Client: The target is a TetR family transcriptional regulator from Streptococcus sobrinus: MTLDIRQEIEEALFDLLAVRKSLKTISIAELSEHAQVSRRTFYRYYTSKERVLTAYIDRLLDNYFRQIQTIELTDFENIICFFMDYWTKEAERMKVLQEAELLGLVPNRFYKSLTKFRDIIVNTPWHPDNQDSKQLIYDSRYLVGGLYSILDEWLRCDYPEMDVEEITRLALKASRRMR

The starting binder is: DDDDDDDDERRREARQFLLGMAKTIVAFYANDSEEDRQAARRMLQYFERLANDDDFLDAFADDDDD

This is the structural model for those sequences.
Amino acid sequence: MTLDIRQEIEEALFDLLAVRKSLKTISIAELSEHAQVSRRTFYRYYTSKERVLTAYIDRLLDNYFRQIQTIELTDFENIICFFMDYWTKEAERMKVLQEAELLGLVPNRFYKSLTKFRDIIVNTPWHPDNQDSKQLIYDSRYLVGGLYSILDEWLRCDYPEMDVEEITRLALKASRRMR
Amino acid sequence: DDDDDDDDERRREARQFLLGMAKTIVAFYANDSEEDRQAARRMLQYFERLANDDDFLDAFADDDDD
């Protein structure tokens, strides 16, 4: 019921992106008008329209990192199921991003976050048998990149007809084969 | 006063970020062998110790240049 100006601007941007399929063609004047705010009000909350998207993605990532802490690390497949369940809940907006050629922002924000951990990972005595800690970084890029690529294919070719349970099963099967 | 609340929130966010990313990066090792699963658990325990170190969290949060 209570309106949130940030949420109204975010919804307006996604409404316009769904039609225009290009961020560049959307002016801040149009975005502000659709959100029913002045340009001055828009700039009080965001420095740019691009920041509206990255703020949305960062909020999703913060929530992802909070929720994954509840997943028991007893089975690799629990992580994949969580990843697929989490991101497919955003499928409608992910489809809008995919059609505007902006879906890549999602994994790129994740990779930027991973870079912050690189020095910690590289310098951590993570395994008593002196395994190369850089392997964790490349394994993470492989897994995350592959899962986002699977989401991209699903959004492009099989969404919404193929349901979440089926694409999750395909993601699990692909992940097992690549081990 | 507001600075103290911002520091606590910043630490909470940094802690969530550190622990969530750590769990994600060790995910490959959950399936390979019991040894690898135990190594992944030890890595998570190490990150949990870092996540309880306020000096580390303050430095980690301040390193964000973007």

Consultant: Every structure and every effect on binding discussed here is computed rather than measured.

Client: Verdict on the first round, K23H, A27F and F47A?

Consultant: Neutral, as predicted, so the start remains the working design. There, binder Lys23 hydrogen-bonds to the backbone of target Ile68, Gln69 and Ile71, while binder Ala27 and Phe47 touch target Ile79 and Ile120 respectively. The variant can't be placed reliably, so contacts can't explain the tie.

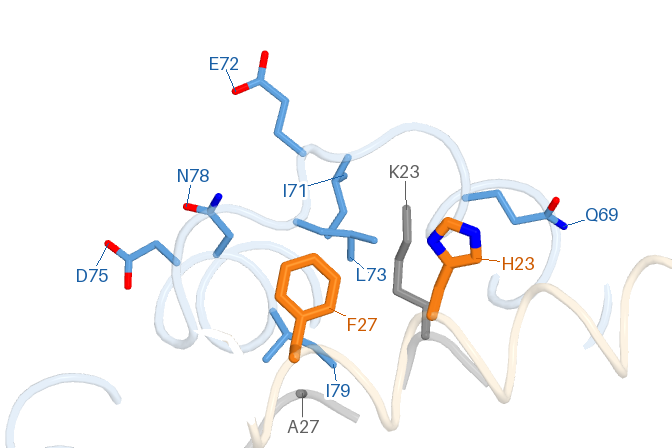
A27F and K23H near target Gln69, Ile71 and Ile79, with old side chains gray, new ones orange and target residues blue. Each close-up shows one of several predicted models, with close polar atoms joined by dashes; the discussion ignores those that don't recur across predictions.

Client: Do R12E and F60N help or hurt?

Consultant: They help predicted binding, and both are kept. Binder position 12 makes no lasting contact either way. In helix 3, Asn60 retains target Ile120 but gives up the ring's contacts with Lys116 and Phe117. The binder's acidic tail trades a salt bridge to target Lys116 for one to Arg109. Neither edit can be credited alone.

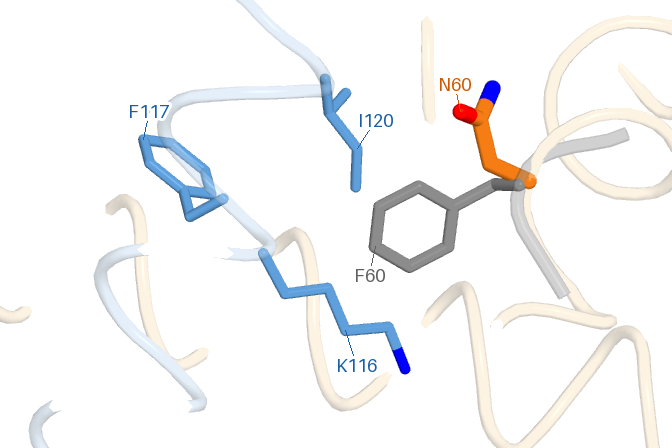
F60N beside target Lys116, Phe117 and Ile120.

Client: Is the effect of Q16N on affinity positive, negative, or null?

Consultant: Positive in the prediction, so it carries forward. The shorter amide in helix 1 still hydrogen-bonds to target Gln69, and adds a bond to Asp62 and packing against Phe65. Its reach may suit this polar patch better, though the whole binder also shifts.

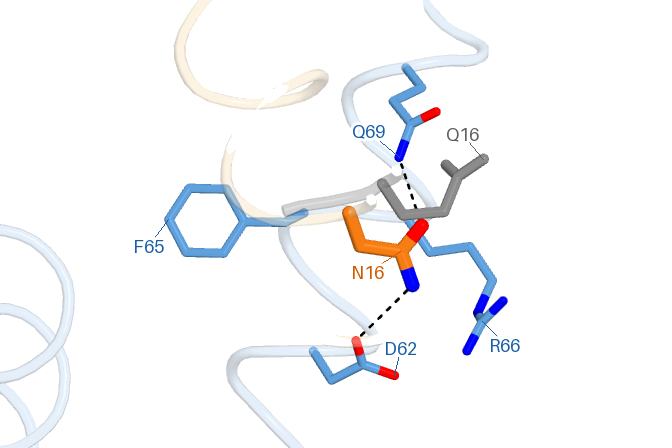
Q16N among target Asp62, Phe65, Arg66 and Gln69.

Client: Any binding benefit from Y46K with F47L?

Consultant: None. The pair is a predicted liability and is dropped. In helix 2, Lys46 keeps target Trp126 but loses Thr124, and Leu47 meets target Phe117 instead of Ile121. The binder moves and its Asn16 loses the bond to target Asp62, which may contribute.

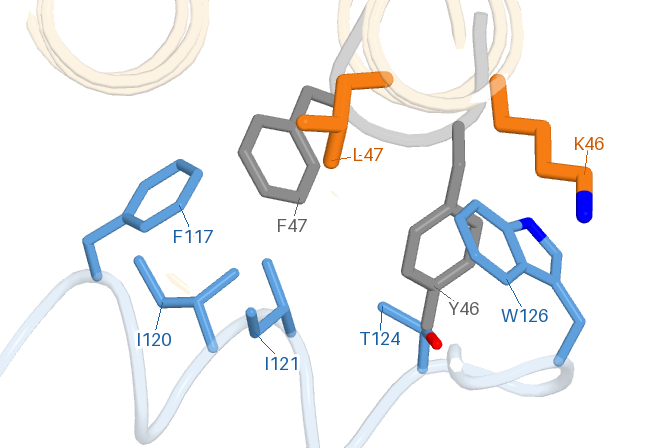
Y46K and F47L near target Phe117, Ile121, Thr124 and Trp126.

Client: Verdict on A27L and M43I?

Consultant: Detrimental in the model, so neither stays. Binder Leu27 keeps alanine's contacts and adds target Asp75, while binder Ile43 touches target Thr124 and Trp126 just as methionine does. These contacts don't explain the decline.

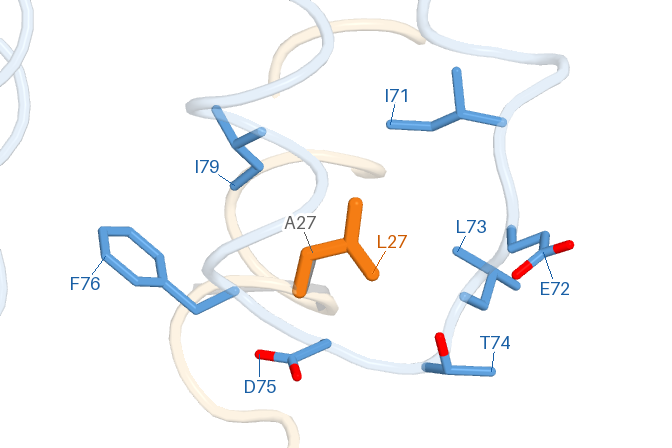
A27L beside target Leu73, Asp75, Phe76 and Ile79.

Client: Do A39M and Y46W help or hurt?

Consultant: They hurt computed binding and are set aside. Binder Met39 meets target His127 instead of Trp126 and Pro128, and binder Trp46 adds target Pro125. The extra bulk on helix 2 may be what displaces the binder, costing helix 1 its packing against target Asp62 and Leu73.

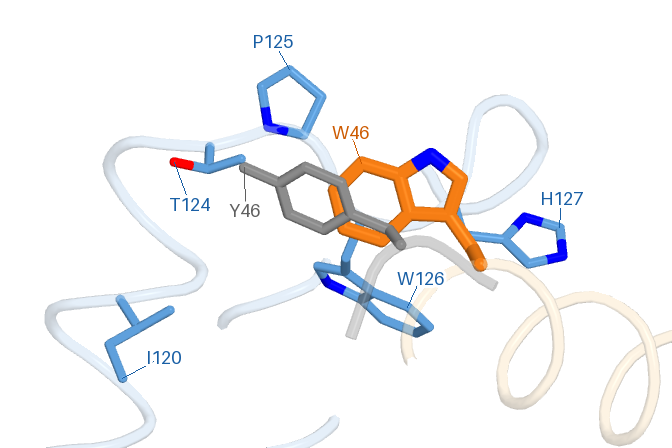
Y46W beside target Thr124, Pro125 and Trp126.

Client: Is the effect of D36E with Q38A positive, negative, or null?

Consultant: Null, by prediction, so the working design stands. Binder Glu36 bonds to target His127, leaving behind both the like charge of Asp129 and a hydrogen bond to its backbone. Gain and loss may cancel. Binder position 38 has no stable partner in either form.

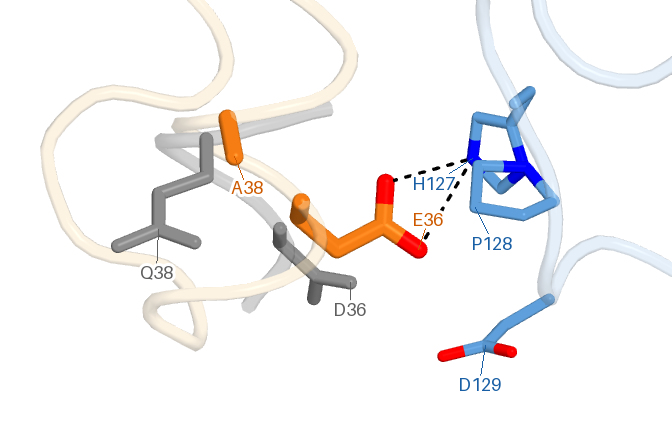
D36E and Q38A, shown with target His127, Pro128 and Asp129.

Client: Any binding benefit from M21F, A39G and Y46K?

Consultant: Yes, a predicted benefit, and all three join the working design. Binder Phe21 extends from target Phe110 to Leu114 and Ser140, plausibly filling a largely hydrophobic space better. Binder Gly39 only grazes target Trp126, and binder Lys46 moves to target Ile120. Y46K also appears in a losing round, so its own contribution is unclear.

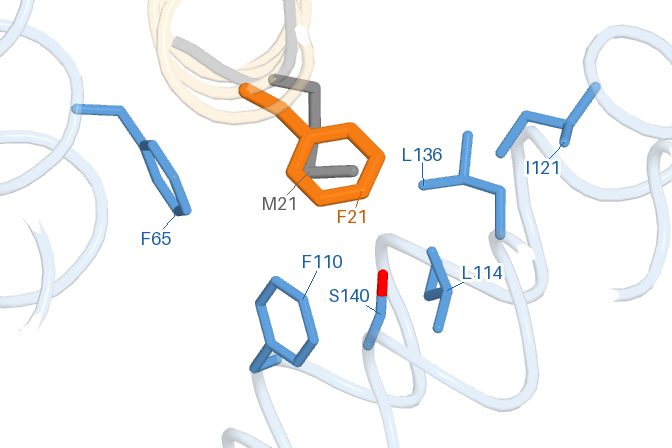
M21F among target Phe110, Leu114 and Ser140.

Client: Verdict on R10N, D36Q and M43V?

Consultant: Neutral for modelled binding, and they aren't kept. Binder Gln36 adds a hydrogen bond to target Gln135, while the binder's shorter Val43 loses target Ile121, perhaps an even trade. Binder position 10 has no steady contact before or after.

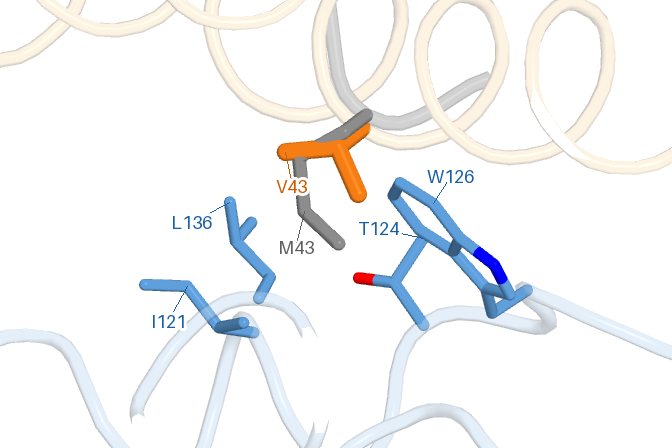
M43V near target Ile121, Thr124, Trp126 and Leu136.

Client: Do R10M and F47Q help or hurt?

Consultant: They hurt badly in the prediction and are discarded. Binder Phe47 rests against target Ile121, where a polar amide may fit poorly, whereas binder Arg10 has no regular partner. With no trustworthy placement for the variant, that explanation is tentative.

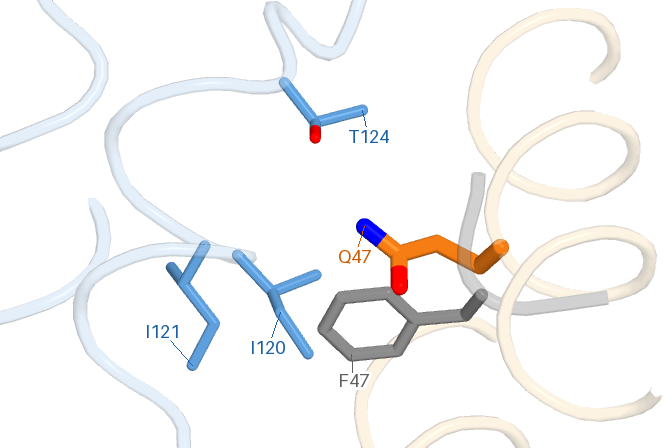
F47Q near target Ile120, Ile121 and Thr124.

Client: Is the effect of E35S with L50K positive, negative, or null?

Consultant: Null as computed, so neither is adopted. Binder Ser35 hydrogen-bonds to target His127, where glutamate packs. Binder Lys50 preserves leucine's contact with target Ile120, presumably through the hydrocarbon part of its side chain.

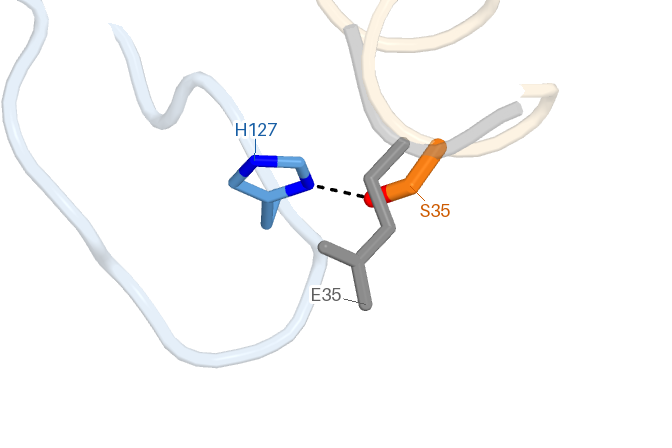
E35S beside target His127.

Client: Any binding benefit from E13M and F28M?

Consultant: Yes, a benefit is expected, and both carry forward. Binder Met13 still touches target Asp62, but no longer sets one acid beside another. Binder Met28 retains target Ile79, Asp139 and Leu143, losing Phe76 and a backbone hydrogen bond to Arg179. Reduced repulsion or a more adaptable side chain could be responsible, but this round can't separate them.

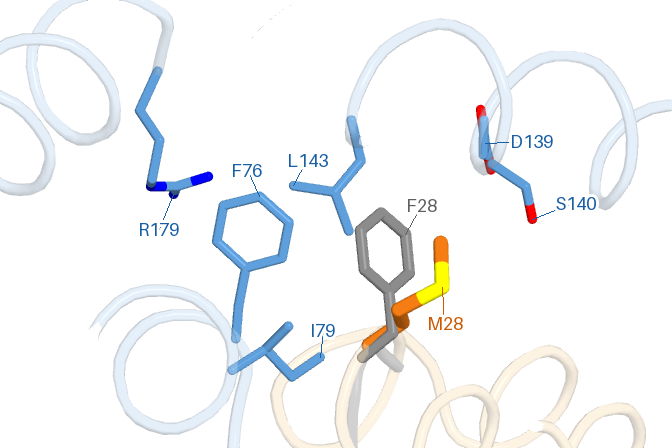
F28M among target Phe76, Ile79, Asp139 and Leu143.

Client: Verdict on F17S and R42Y?

Consultant: Strongly detrimental to predicted binding, so both are rejected. Serine removes the ring that binder Phe17 nestles among target Phe65, Phe110, Ser113 and Phe117. Tyrosine replaces binder Arg42, which bonds to the backbone of target Pro125 and Trp126. Losing the ring is a plausible cause, but the variant's position is uncertain.

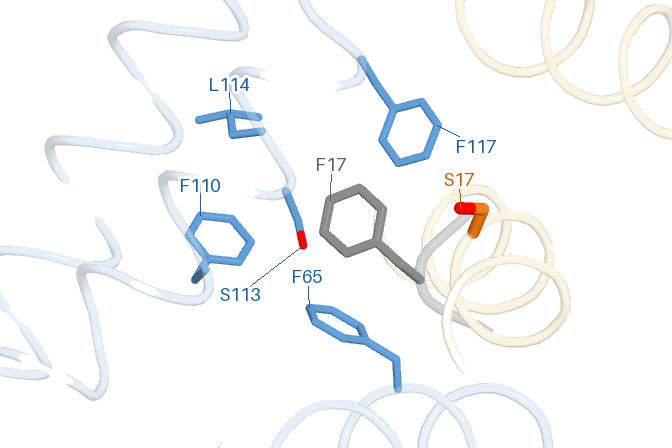
F17S, overlaid on the earlier design's pose, among target Phe65, Phe110, Ser113 and Phe117.

Client: Does E35S with F47L help or hurt?

Consultant: Neither, according to the model, and the working design stays. Binder Ser35 maintains the hydrogen bond to target His127. Binder Leu47 loses steady contact with target Ile121, suggesting that this particular contact is dispensable.

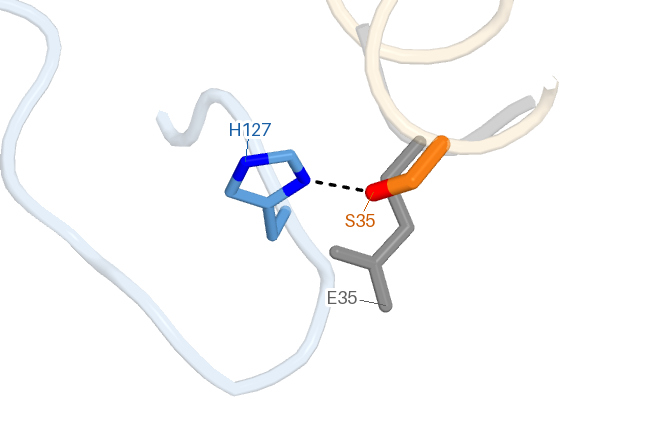
E35S next to target His127.

Client: Is the effect of A14L, E35S and R42A positive, negative, or null?

Consultant: The predicted effect is null, and none is kept. Binder Leu14 gains target Phe117, binder Ser35 stays against target His127, and binder Ala42 gives up arginine's bonds to the target backbone. That points toward Phe17 as the costlier loss earlier, although Leu14 could be compensating here.

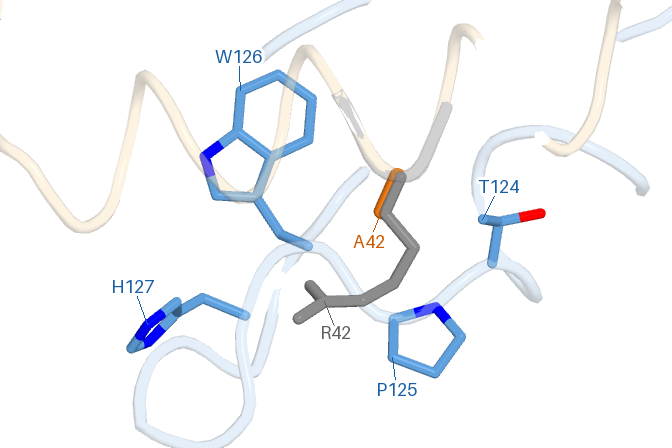
R42A near target Thr124, Pro125 and Trp126.

Client: Any binding benefit from N16K and A40S?

Consultant: None. They're a modelled liability and are left out. Binder Lys16 gains a salt bridge to target Asp62 but forfeits asparagine's hydrogen bonds to Asp62 and Gln69. Binder Ser40 only brushes target Trp126, which alanine packs against. Either loss might outweigh the new charge pair.

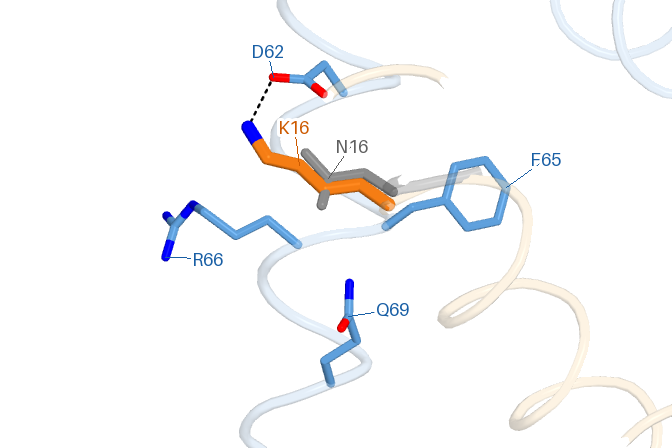
N16K among target Asp62, Arg66 and Gln69.

Client: Verdict on A40H and D64N?

Consultant: Highly detrimental in the prediction, so neither is retained. In the binder's tail, uncharged Asn64 loses the salt bridge to target Lys112. Binder His40 still meets target Trp126, but its bulk may disturb the fit: binder Phe21 loses target Phe110, and binder Met28 loses target Ile79 and Asp139. Either edit could be to blame.

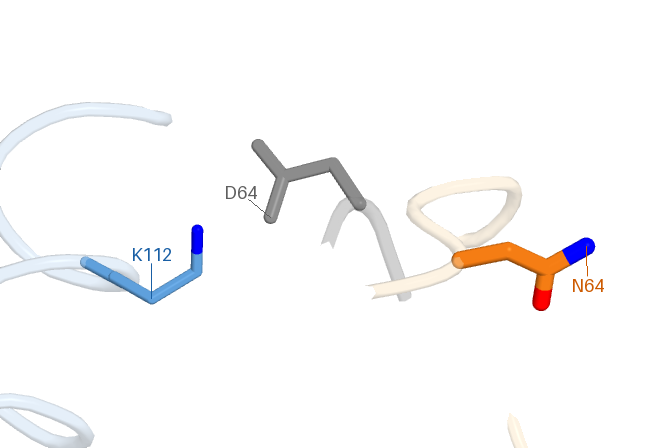
D64N near target Lys112.

Client: Do Y29A and M43F help or hurt?

Consultant: They hurt expected affinity and are dropped. Binder Ala29 keeps target Trp126 but loses Leu136 and Asp139, including tyrosine's hydrogen bond to that acid. Binder Phe43 has the same partners as methionine, so the missing tyrosine seems the likelier cause, though it isn't isolated.

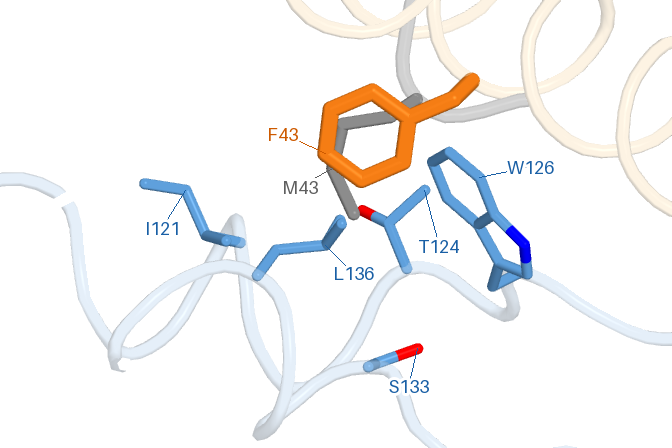
M43F among target Ile121, Thr124, Trp126 and Leu136.

Client: Which design comes out best overall?

Consultant: The one carrying R12E, E13M, Q16N, M21F, F28M, A39G, Y46K and F60N. It is predicted to bind far better than the start, with a confidently modelled interface: DDDDDDDDERREMARNFLLGFAKTIVAMYANDSEEDRQGARRMLQKFERLANDDDFLDANADDDDD

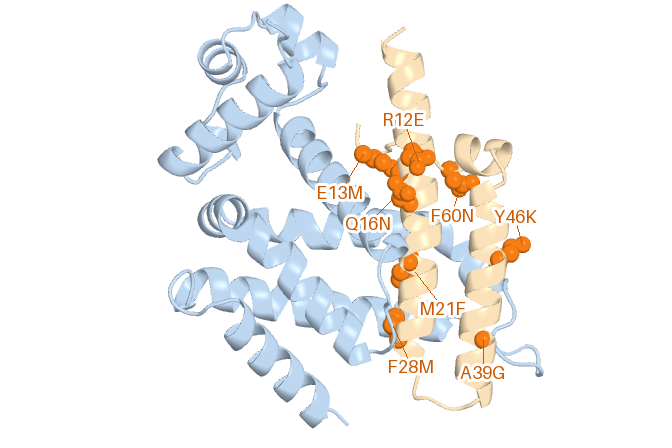
The final complex, with the target pale blue, the binder pale orange and side chains that differ from the start as orange spheres.

Client: What does this target want from a binder?

Consultant: The predictions favor a hydrophobic face on helix 1, with aromatic rings at binder positions 17 and 21 against target Phe65, Phe110 and their neighbors. Around it, they favor a short amide at 16 for target Asp62 and Gln69, the only gain traced to a single edit. Support for methionines at 13 and 28, and for tyrosine at 29 bonding to target Asp139, comes from combined edits.

On helix 2, they favor small residues at 39 and 40, methionine at 43 against target Trp126, and a hydrophobic residue at 47. Binder positions 35, 36 and 50 look more tolerant. An acidic tail, including Asp64, complements target Arg51, Arg109 and Lys112.

They disfavor stripping the rings from binder positions 17 or 29, lysine at 16, glutamine at 47, neutralizing 64, and extra bulk at 39 or 40. Each of those warnings rests on edits made together, so it remains an inference.